A binder for this nucleoside/nucleotide kinase family protein from Actinomycetes has to satisfy several kinds of chemistry at once. The site combines a strand edge offering backbone hydrogen bonds, nonpolar side chains, and a helix bearing both positive and negative charges. All structures and binding outcomes described here are computed predictions, not measurements.

Target sequence: MDDLLGRVRDLVTDDGRTIVGICGAPGSGKTTVAKRLASRLTADGVPAVRVPMDGFHLSDDVLRARGLLDVKGAPQTFDAYGFLALLARLRTETDHPVYAPGFERTLEQPIAAAIAVDPGVRVLVTEGNYLLDADDPWPLVREALDEVWFVDLDDDRRRARLVDRHVKFGKSRDEAQAWVDRVDEPNARRVIARRDTADLVIHEG

Starting minibinder, 76 residues: QEVPFSFSPEAIRKDQREQIARAKKLIAELGAIPPGDLSAEQRVLLRTSINFVILYARELGDEKSLQEVRDFLDSQ

Predicted complex (target, then binder):
């Protein structure tokens, strides 16, 4: 953690806002890294807020209407242009609050205006699967970030964490395993293929 | 460039307890300043610290820290 904090401090400027991306496959622990980074920066006197990419997940009603509910979590199930627009606002609108969506795990839905980014916030930490993705508009999202870091976890541990998470939030273990195999793992392979394009790799150690 | 990070549940819980302790100290320090004397940055820092104590105390089941934050907010 201290190495990550040092790297963020090197990115921080006197008059700007820093936005750090935390990329990783489903179940990689990217949310844990993002939460701990934002909380450690804040505890050290640097106001930091986490803004998850998952807040731009299309709602289940929209996914169903588009025939995408069975691939929920794939790149096309996010409002990537909406996320890009928010990042532009966060960069430039520093004299009033900007409100960002969050994601409610117990509902598996985005929640509008769930996160307040007040004018004094110095660092934004945003985590998401597709921050390094090569398909439009994801490269524009990456350009809006100061750096993008990749969380690299052992695949067996990553898959086990992912199954446990799906069980925690309501699937049977058989349903969770089937969803991981069919949906999460194809998405994971796509994300992992972009690992070496990151500005930093975070590995278990 | 590569950087190590611990994902062990025990290491994560230990770090979360340390973050609660640090944030509570910061809340106490900023809370001792009269509200009119806090800078805009100090107000945001106080608010973000409160939010992170609530976040981690809920994840850990740390009812004592949740009550301490509630008592602080009631005293403002």
């Amino acid at each position: 953690m201290d190495d990550l904090l040092g790297r963020v401090r090197d990115l921080v400027t006197d008059d700007g806002r820093t936005i750090v991306g935390i990329c990783g496959a489903p179940g990689s622990g990217k949310t844990t890294v993002a939460k701990r980074l934002a909380s450690r920066l804040t505890a050290d006197g640097v106001p930091a807020v986490r803004v998850p990419m998952d807040g731009f997940h299309l709602s289940d009603d929209v996914l169903r209407a588009r025939g995408l509910l069975d691939v929920k979590g794939a790149p096309q199930t996010f409002d990537a242009y909406g996320f890009l627009a928010l990042l532009a606002r966060l960069r430039t609108e520093t004299d009033h609050p900007v409100y960002a969506p969050g994601f409610e795990r117990t509902l598996e839905q985005p929640i509008a205006a769930a996160i307040a980014v007040d004018p004094g916030v110095r660092v934004l930490v945003t985590e998401g699967n597709y921050l390094l993705d090569a398909d439009d508009p994801w490269p524009l999202v990456r350009e809006a970030l100061d750096e993008v870091w990749f969380v690299d976890l052992d695949d067996d541990r990553r898959r086990a964490r992912l199954v446990d998470r799906h069980v925690k939030f309501g699937k049977s273990r058989d349903e969770a395993q089937a969803w991981v195999d069919r949906v999460d793992e194809p998405n994971a392979r796509r994300v992992i293929a972009r690992r070496d394009t990151a500005d930093l790799v975070i590995h278990e150690g | 460039q590569e950087v190590p990070f611990s994902f062990s549940p025990e290491a994560i819980r230990k770090d979360q307890r340390e973050q609660i302790a640090r944030a509570k100290k910061l809340i106490a320090e900023l809370g001792a300043i009269p509200p009119g004397d806090l800078s805009a940055e100090q107000r945001v820092l106080l608010r973000t610290s409160i939010n992170f104590v609530i976040l981690y105390a809920r994840e850990l089941g740390d009812e004592k820290s949740l009550q301490e934050v509630r008592d602080f907010l009631d005293s403002q």

Each mutant is made from the template, meaning the best design so far, and compared with it.

## Mutant 1

Does S6F/L45K/Y56S leave binding unchanged?

Result: No, predicted binding goes down, and the template stays. In the template, binder Ser6 hydrogen-bonds through its backbone to target Arg36, Leu45 rests on target Thr42, Gly45 and Pro47, and Tyr56 hydrogen-bonds to target Ser39 and the Lys35 backbone. The mutant cannot be placed reliably, so its contacts are unknown and no single swap can be blamed.

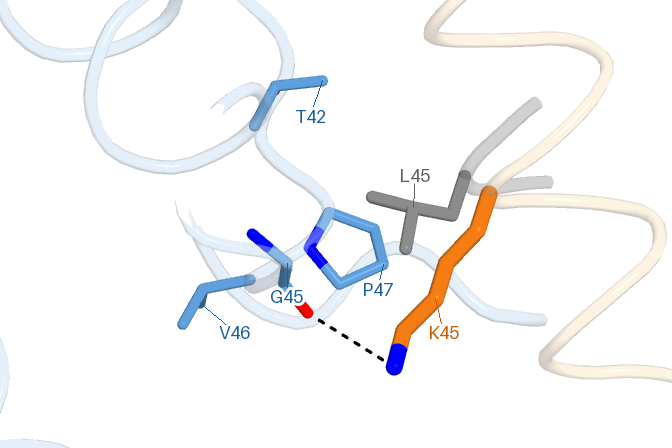
L45K beside target Thr42, Gly45 and Pro47, with the old side chain gray, the new one orange and target residues blue. Throughout, dashed lines are the polar contacts of just the one model drawn; the discussion ignores those that don't recur across predictions.

## Mutant 2

Should F52V be considered a gain-of-binding variant?

Result: Yes, it gains greatly in predicted binding and becomes the template. Binder Phe52 lies against target Ala38, Ser39 and Thr42, and valine keeps the latter two. Binder Gln19 gains hydrogen bonds to target Ser39 and the Arg40 backbone, suggesting that the smaller side chain lets the helices settle together.

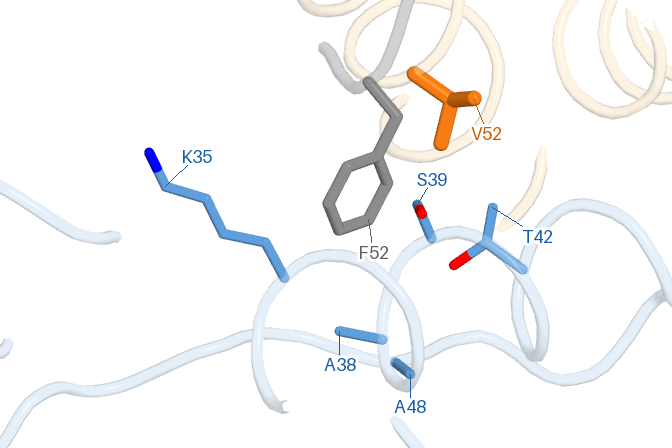
F52V beside target Ala38, Ser39 and Thr42.

## Mutant 3

Does Q1S/Q19V tend to improve or spoil binding?

Result: It tends to improve predicted binding, and both swaps are kept. Binder Ser1 retains the backbone bond to target Val201 but loses glutamine's contacts with Arg7 and Leu200. Binder Val19 gives up hydrogen bonding yet still covers target Ser39, Arg40 and Ala43. A compact nonpolar group may suit that patch, though neither swap is tested alone.

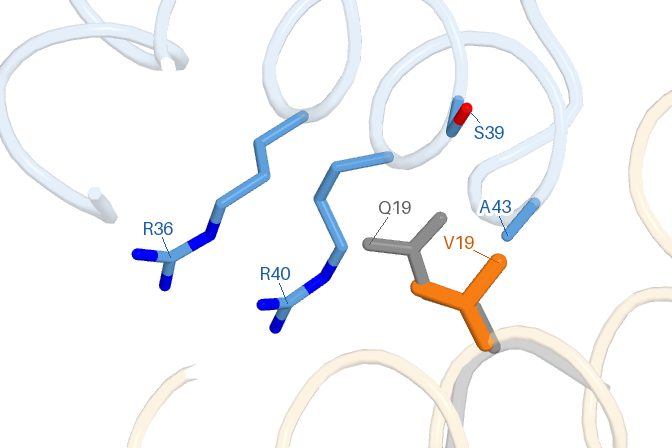
Q19V beside target Ser39, Arg40 and Ala43.

## Mutant 4

If E2S were built, would it beat the template?

Result: Probably not; they are predicted to be about even, so binder Glu2 stays. Serine still touches target Val201 but loses the Arg195 salt bridge and His203 packing, while binder Val3 gains a backbone hydrogen bond to target His203. The salt bridge appears dispensable.

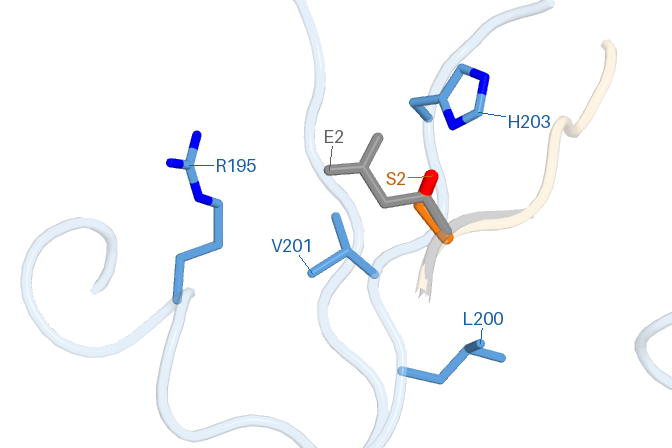
E2S beside target Arg195, Val201 and His203.

## Mutant 5

Does I12L leave binding unchanged?

Result: Yes, predicted binding is essentially unchanged, and the template stands. Binder Ile12, in the first helix, leans on target Arg36. Leucine also reaches target Thr32, with no evident benefit.

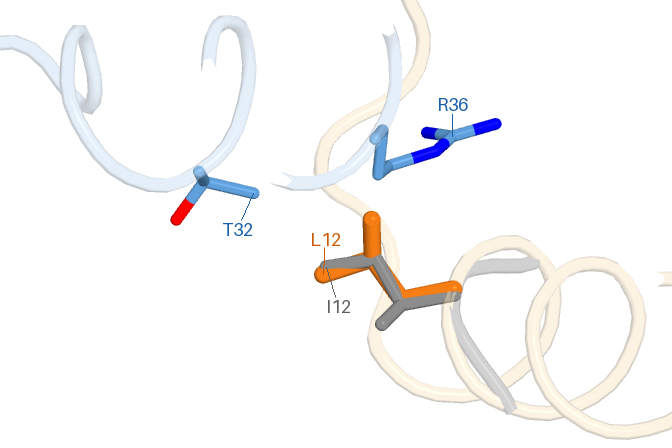
I12L beside target Thr32 and Arg36.

## Mutant 6

Is V3N/S49L a gain-of-binding variant?

Result: No, it loses predicted binding and is dropped. Binder Val3 lies against target Asp3, Leu4 and Leu200 and pairs with the Val201 and His203 backbones. Asparagine only grazes His203, and binder Ser1 and Glu2 lose contacts too. Binder Leu49 meets target Thr42 more fully than serine does. A polar side chain plausibly loosens the strand, but either swap could contribute.

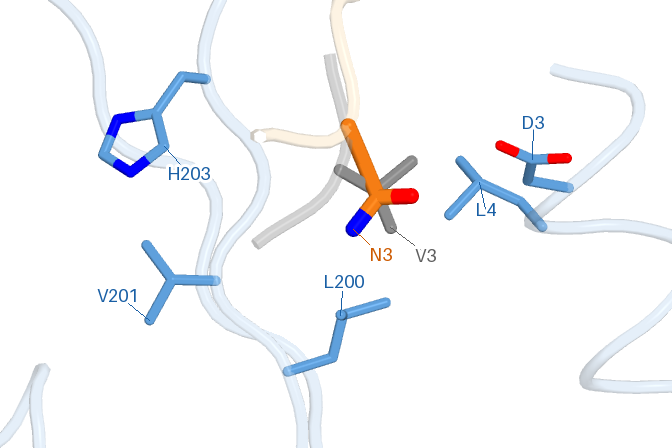
V3N beside target Leu4, Leu200, Val201 and His203.

## Mutant 7

Does L26N tend to improve or spoil binding?

Result: It seems to do neither in the prediction, so binder Leu26 remains. Packing against target Ala43 gives way to hydrogen bonds with the target's Thr42 and Ala43 backbones, apparently an even trade.

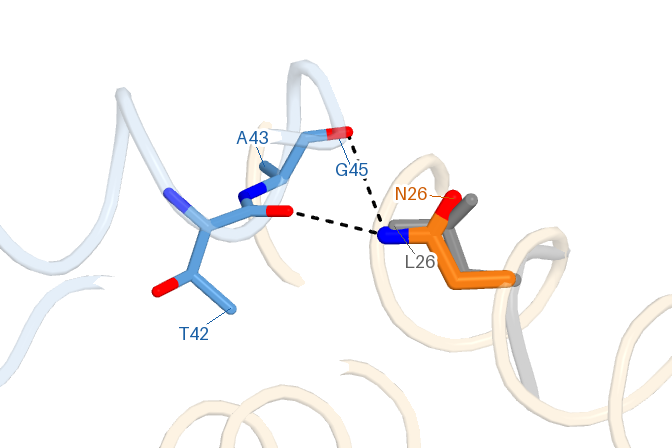
L26N beside target Thr42 and Ala43.

## Mutant 8

Assuming V44L were built, would it beat the template?

Result: Probably not; it is predicted to fall far short and is set aside. Both side chains, on the binder's second helix, touch target Pro47, Gly120 and Val121, but in the mutant binder Glu41 loses its contact with Pro47. The longer leucine may prop the helix away from these target loops.

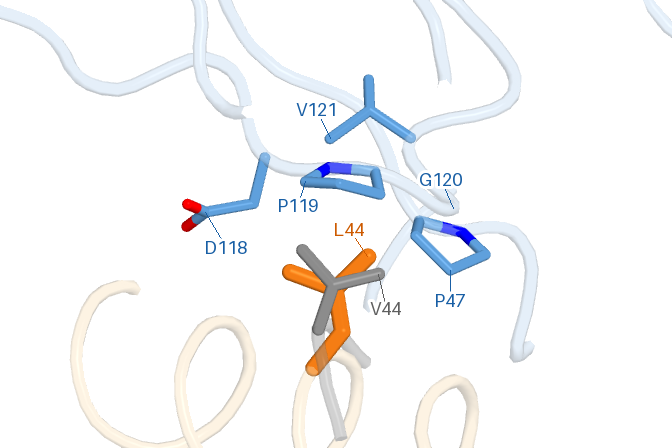
V44L beside target Pro47, Gly120 and Val121.

## Mutant 9

Does R22Y leave binding unchanged?

Result: No, modelled binding goes down, so binder Arg22 is retained. Arginine forms a salt bridge with target Asp44, despite lying near the like-charged Arg40. Tyrosine simply rests on target Ala43. The bridge seems to be worth more than relief from that repulsion.

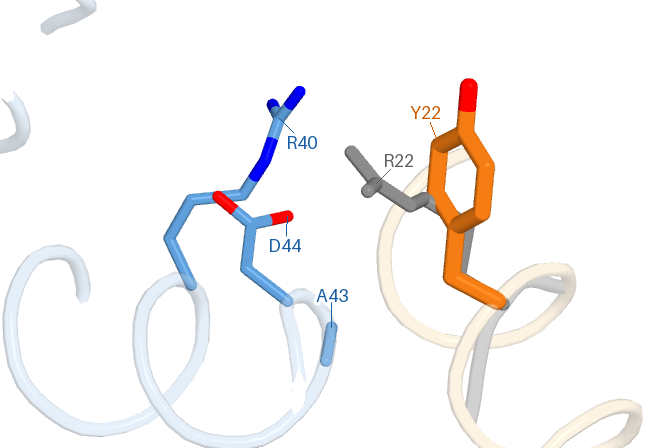
R22Y beside target Arg40, Ala43 and Asp44.

## Mutant 10

Should F7K/D15T count as a gain-of-binding variant?

Result: No, it loses heavily in predicted binding and is discarded. Binder Phe7 nestles among target residues including Val33, Val151 and Leu153, while binder Asp15 forms salt bridges with target Arg36 and Arg40. The mutant has no dependable bound position. Putting charge into a greasy patch and removing an acid could both hurt, but their effects cannot be separated.

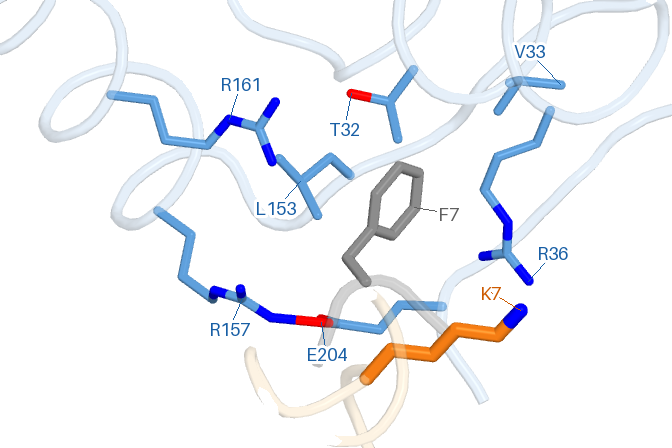
F7K, with the mutant laid onto the template's pose, near target Thr32, Val33, Leu153 and Glu204.

## Mutant 11

Is S49R likely to improve or spoil binding?

Result: It is predicted to spoil it badly, and binder Ser49 stays. Serine only brushes target Thr42, whereas arginine hydrogen-bonds to its backbone. However, binder Val19 and Leu26 lose target Ala43, and binder Glu41 loses target Pro47. The bulky arginine probably disturbs the seating of both helices.

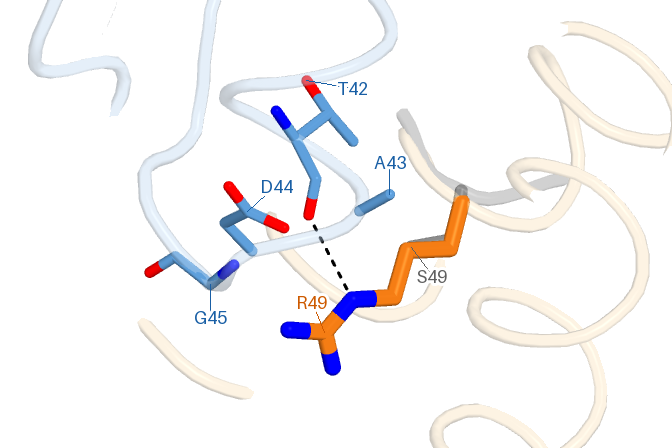
S49R beside target Thr42, Ala43 and Asp44.

## Mutant 12

Would E41N/S49H/Y56Q, once built, beat the template?

Result: Probably not; its computed binding falls far short, and the template holds. Binder Glu41 touches target Pro47 and forms a salt bridge with Arg122, whereas asparagine makes no lasting contact. Binder His49 presses on target Thr42 and bonds to its backbone, and binder Gln56 touches target Ser39 without tyrosine's hydrogen bond. Crowding at position 49 would echo S49R, but any of these swaps may contribute.

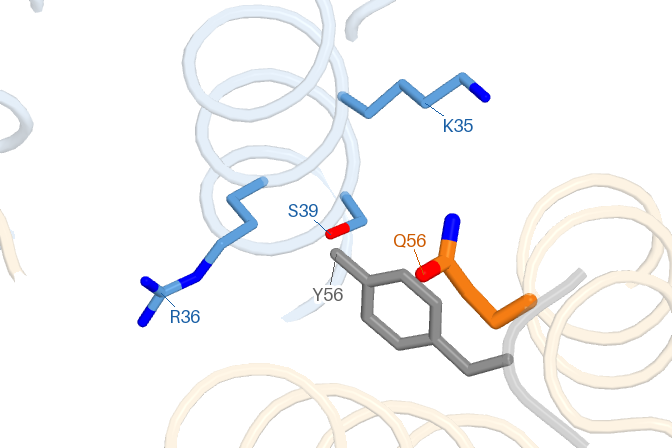
Y56Q beside target Lys35, Arg36 and Ser39.

## Mutant 13

Does V19E leave binding unchanged?

Result: No, predicted binding goes down, so binder Val19 remains. Glutamate keeps valine's packing partners and adds a salt bridge to target Arg36, plus hydrogen bonds to Ser39 and the Arg40 backbone. Elsewhere, binder Ser6, Phe7 and Glu59 lose contacts with target Arg36, Val151 and Lys35, respectively. Those losses, and the cost of stripping water from a carboxylate, may outweigh the gains.

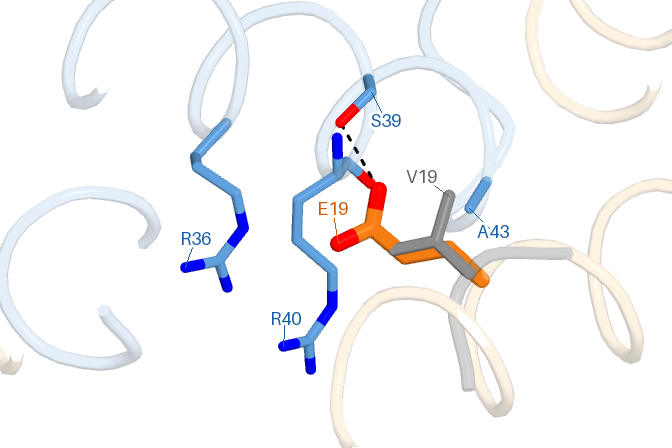
V19E beside target Arg36, Ser39, Arg40 and Ala43.

## Mutant 14

Should D15E be considered a gain-of-binding variant?

Result: Yes, it gains predicted binding and becomes the template. Both acids, on the binder's first helix, form salt bridges with target Arg36 and Arg40, but packing shifts from Arg36 to Arg40. Binder Pro4 also picks up target Gly205, and binder Ala40 meets target Pro119. Glutamate's extra reach may let the charges pair more comfortably.

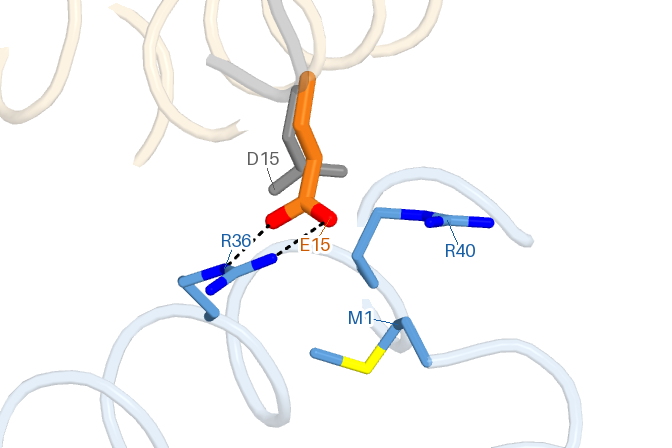
D15E beside target Arg36 and Arg40.

## Mutant 15

Does F5L/V44A/Y56H tend to improve or spoil binding?

Result: It tends to improve modelled binding, and all three swaps carry forward. Binder Leu5 keeps the strand pairing and contacts with target Met1, Val33, Arg36 and Ile202, losing Leu4. Binder Ala44 retains valine's partners, and binder His56 preserves the hydrogen bond to target Ser39. Binder Arg22 gains a bond to the target's Ala43 backbone. Smaller side chains may allow a closer fit, but no swap earns individual credit.

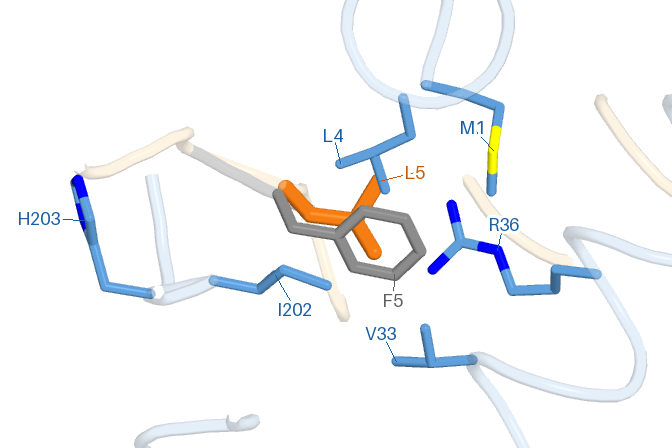
F5L beside target Met1, Leu4, Val33, Arg36 and Ile202.

## Mutant 16

If E2M were made, would it beat the template?

Result: Probably not; their expected binding is about even, and binder Glu2 is kept. Methionine preserves packing against target Val201 and His203 without the Arg195 salt bridge. As with E2S, that charge pair seems to add little.

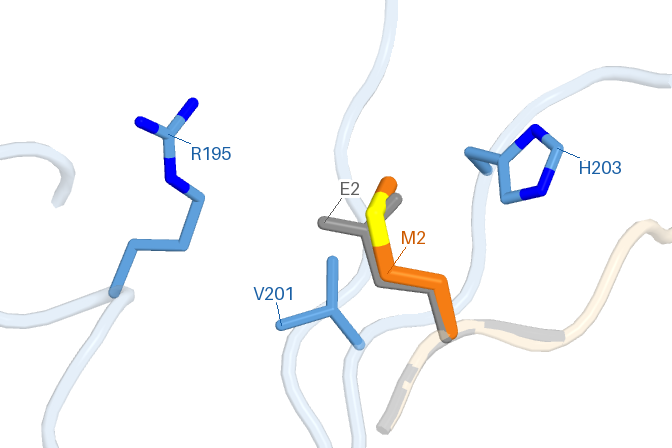
E2M beside target Arg195, Val201 and His203.

## Mutant 17

Does P4D leave binding unchanged?

Result: Yes, predicted binding is about the same, so binder Pro4 stays. Either residue in this strand position touches target Gly205. Neighbouring binder Glu2 trades contact with target Val201 for a hydrogen bond to His203, with little apparent effect.

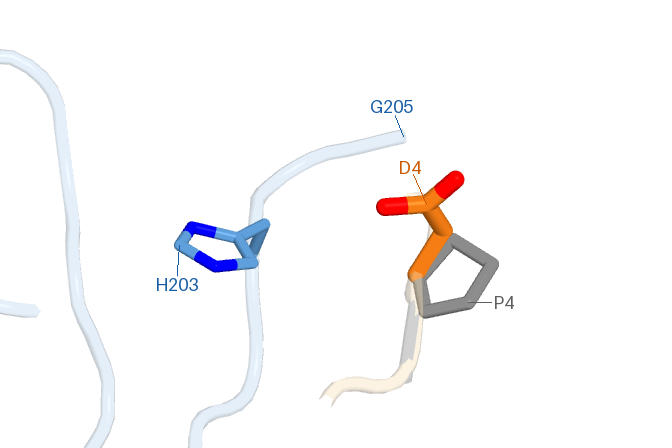
P4D beside target His203 and Gly205.

## What this target wants

The best design overall is mutant 15, which carries Q1S/F5L/D15E/Q19V/V44A/F52V/Y56H relative to the start. It is predicted to bind far better than the starting design, with a confidently modelled interface.

Final sequence: SEVPLSFSPEAIRKEQREVIARAKKLIAELGAIPPGDLSAEQRALLRTSINVVILHARELGDEKSLQEVRDFLDSQ

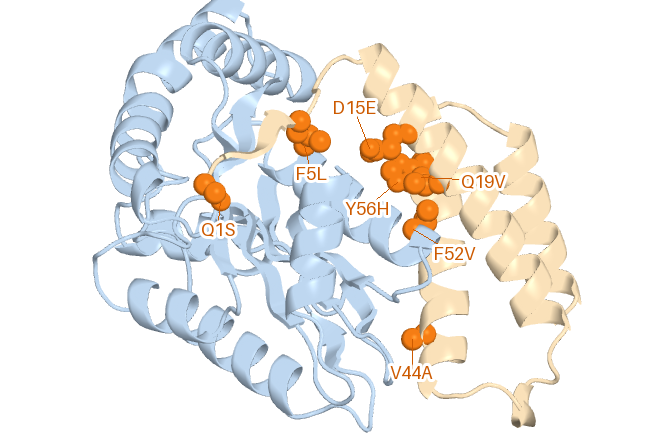
The whole final complex, with the target pale blue, the binder pale orange and side chains that differ from the start as orange spheres.

The predictions favor a binder strand paired with the backbone of target Val201, His203 and Gly205. Nonpolar side chains at binder positions 3, 5 and 7 cover the adjacent hydrophobic surface, though the evidence for each comes from combined swaps.

Along the first helix, they favor glutamate at binder position 15 facing target Arg36 and Arg40, valine rather than glutamate at 19, and arginine at 22 facing target Asp44. Along the second, they favor compact residues: alanine or valine at 44, serine at 49 and valine at 52. The best design also keeps binder Glu41 paired with target Arg122, binder Leu45 against target Pro47, and a hydrogen-bonding ring at binder position 56 facing target Ser39, although none is tested alone.

Binder positions 2, 4, 12 and 26 tolerate the swaps tried. The predictions argue against bulk at 44, 49 or 52, an acid at 19, loss of the salt bridge at 22 and, less certainly, polar residues at 3 or 7. They favor side chains that let the whole interface sit together over ones that add a local bond at the expense of contacts elsewhere.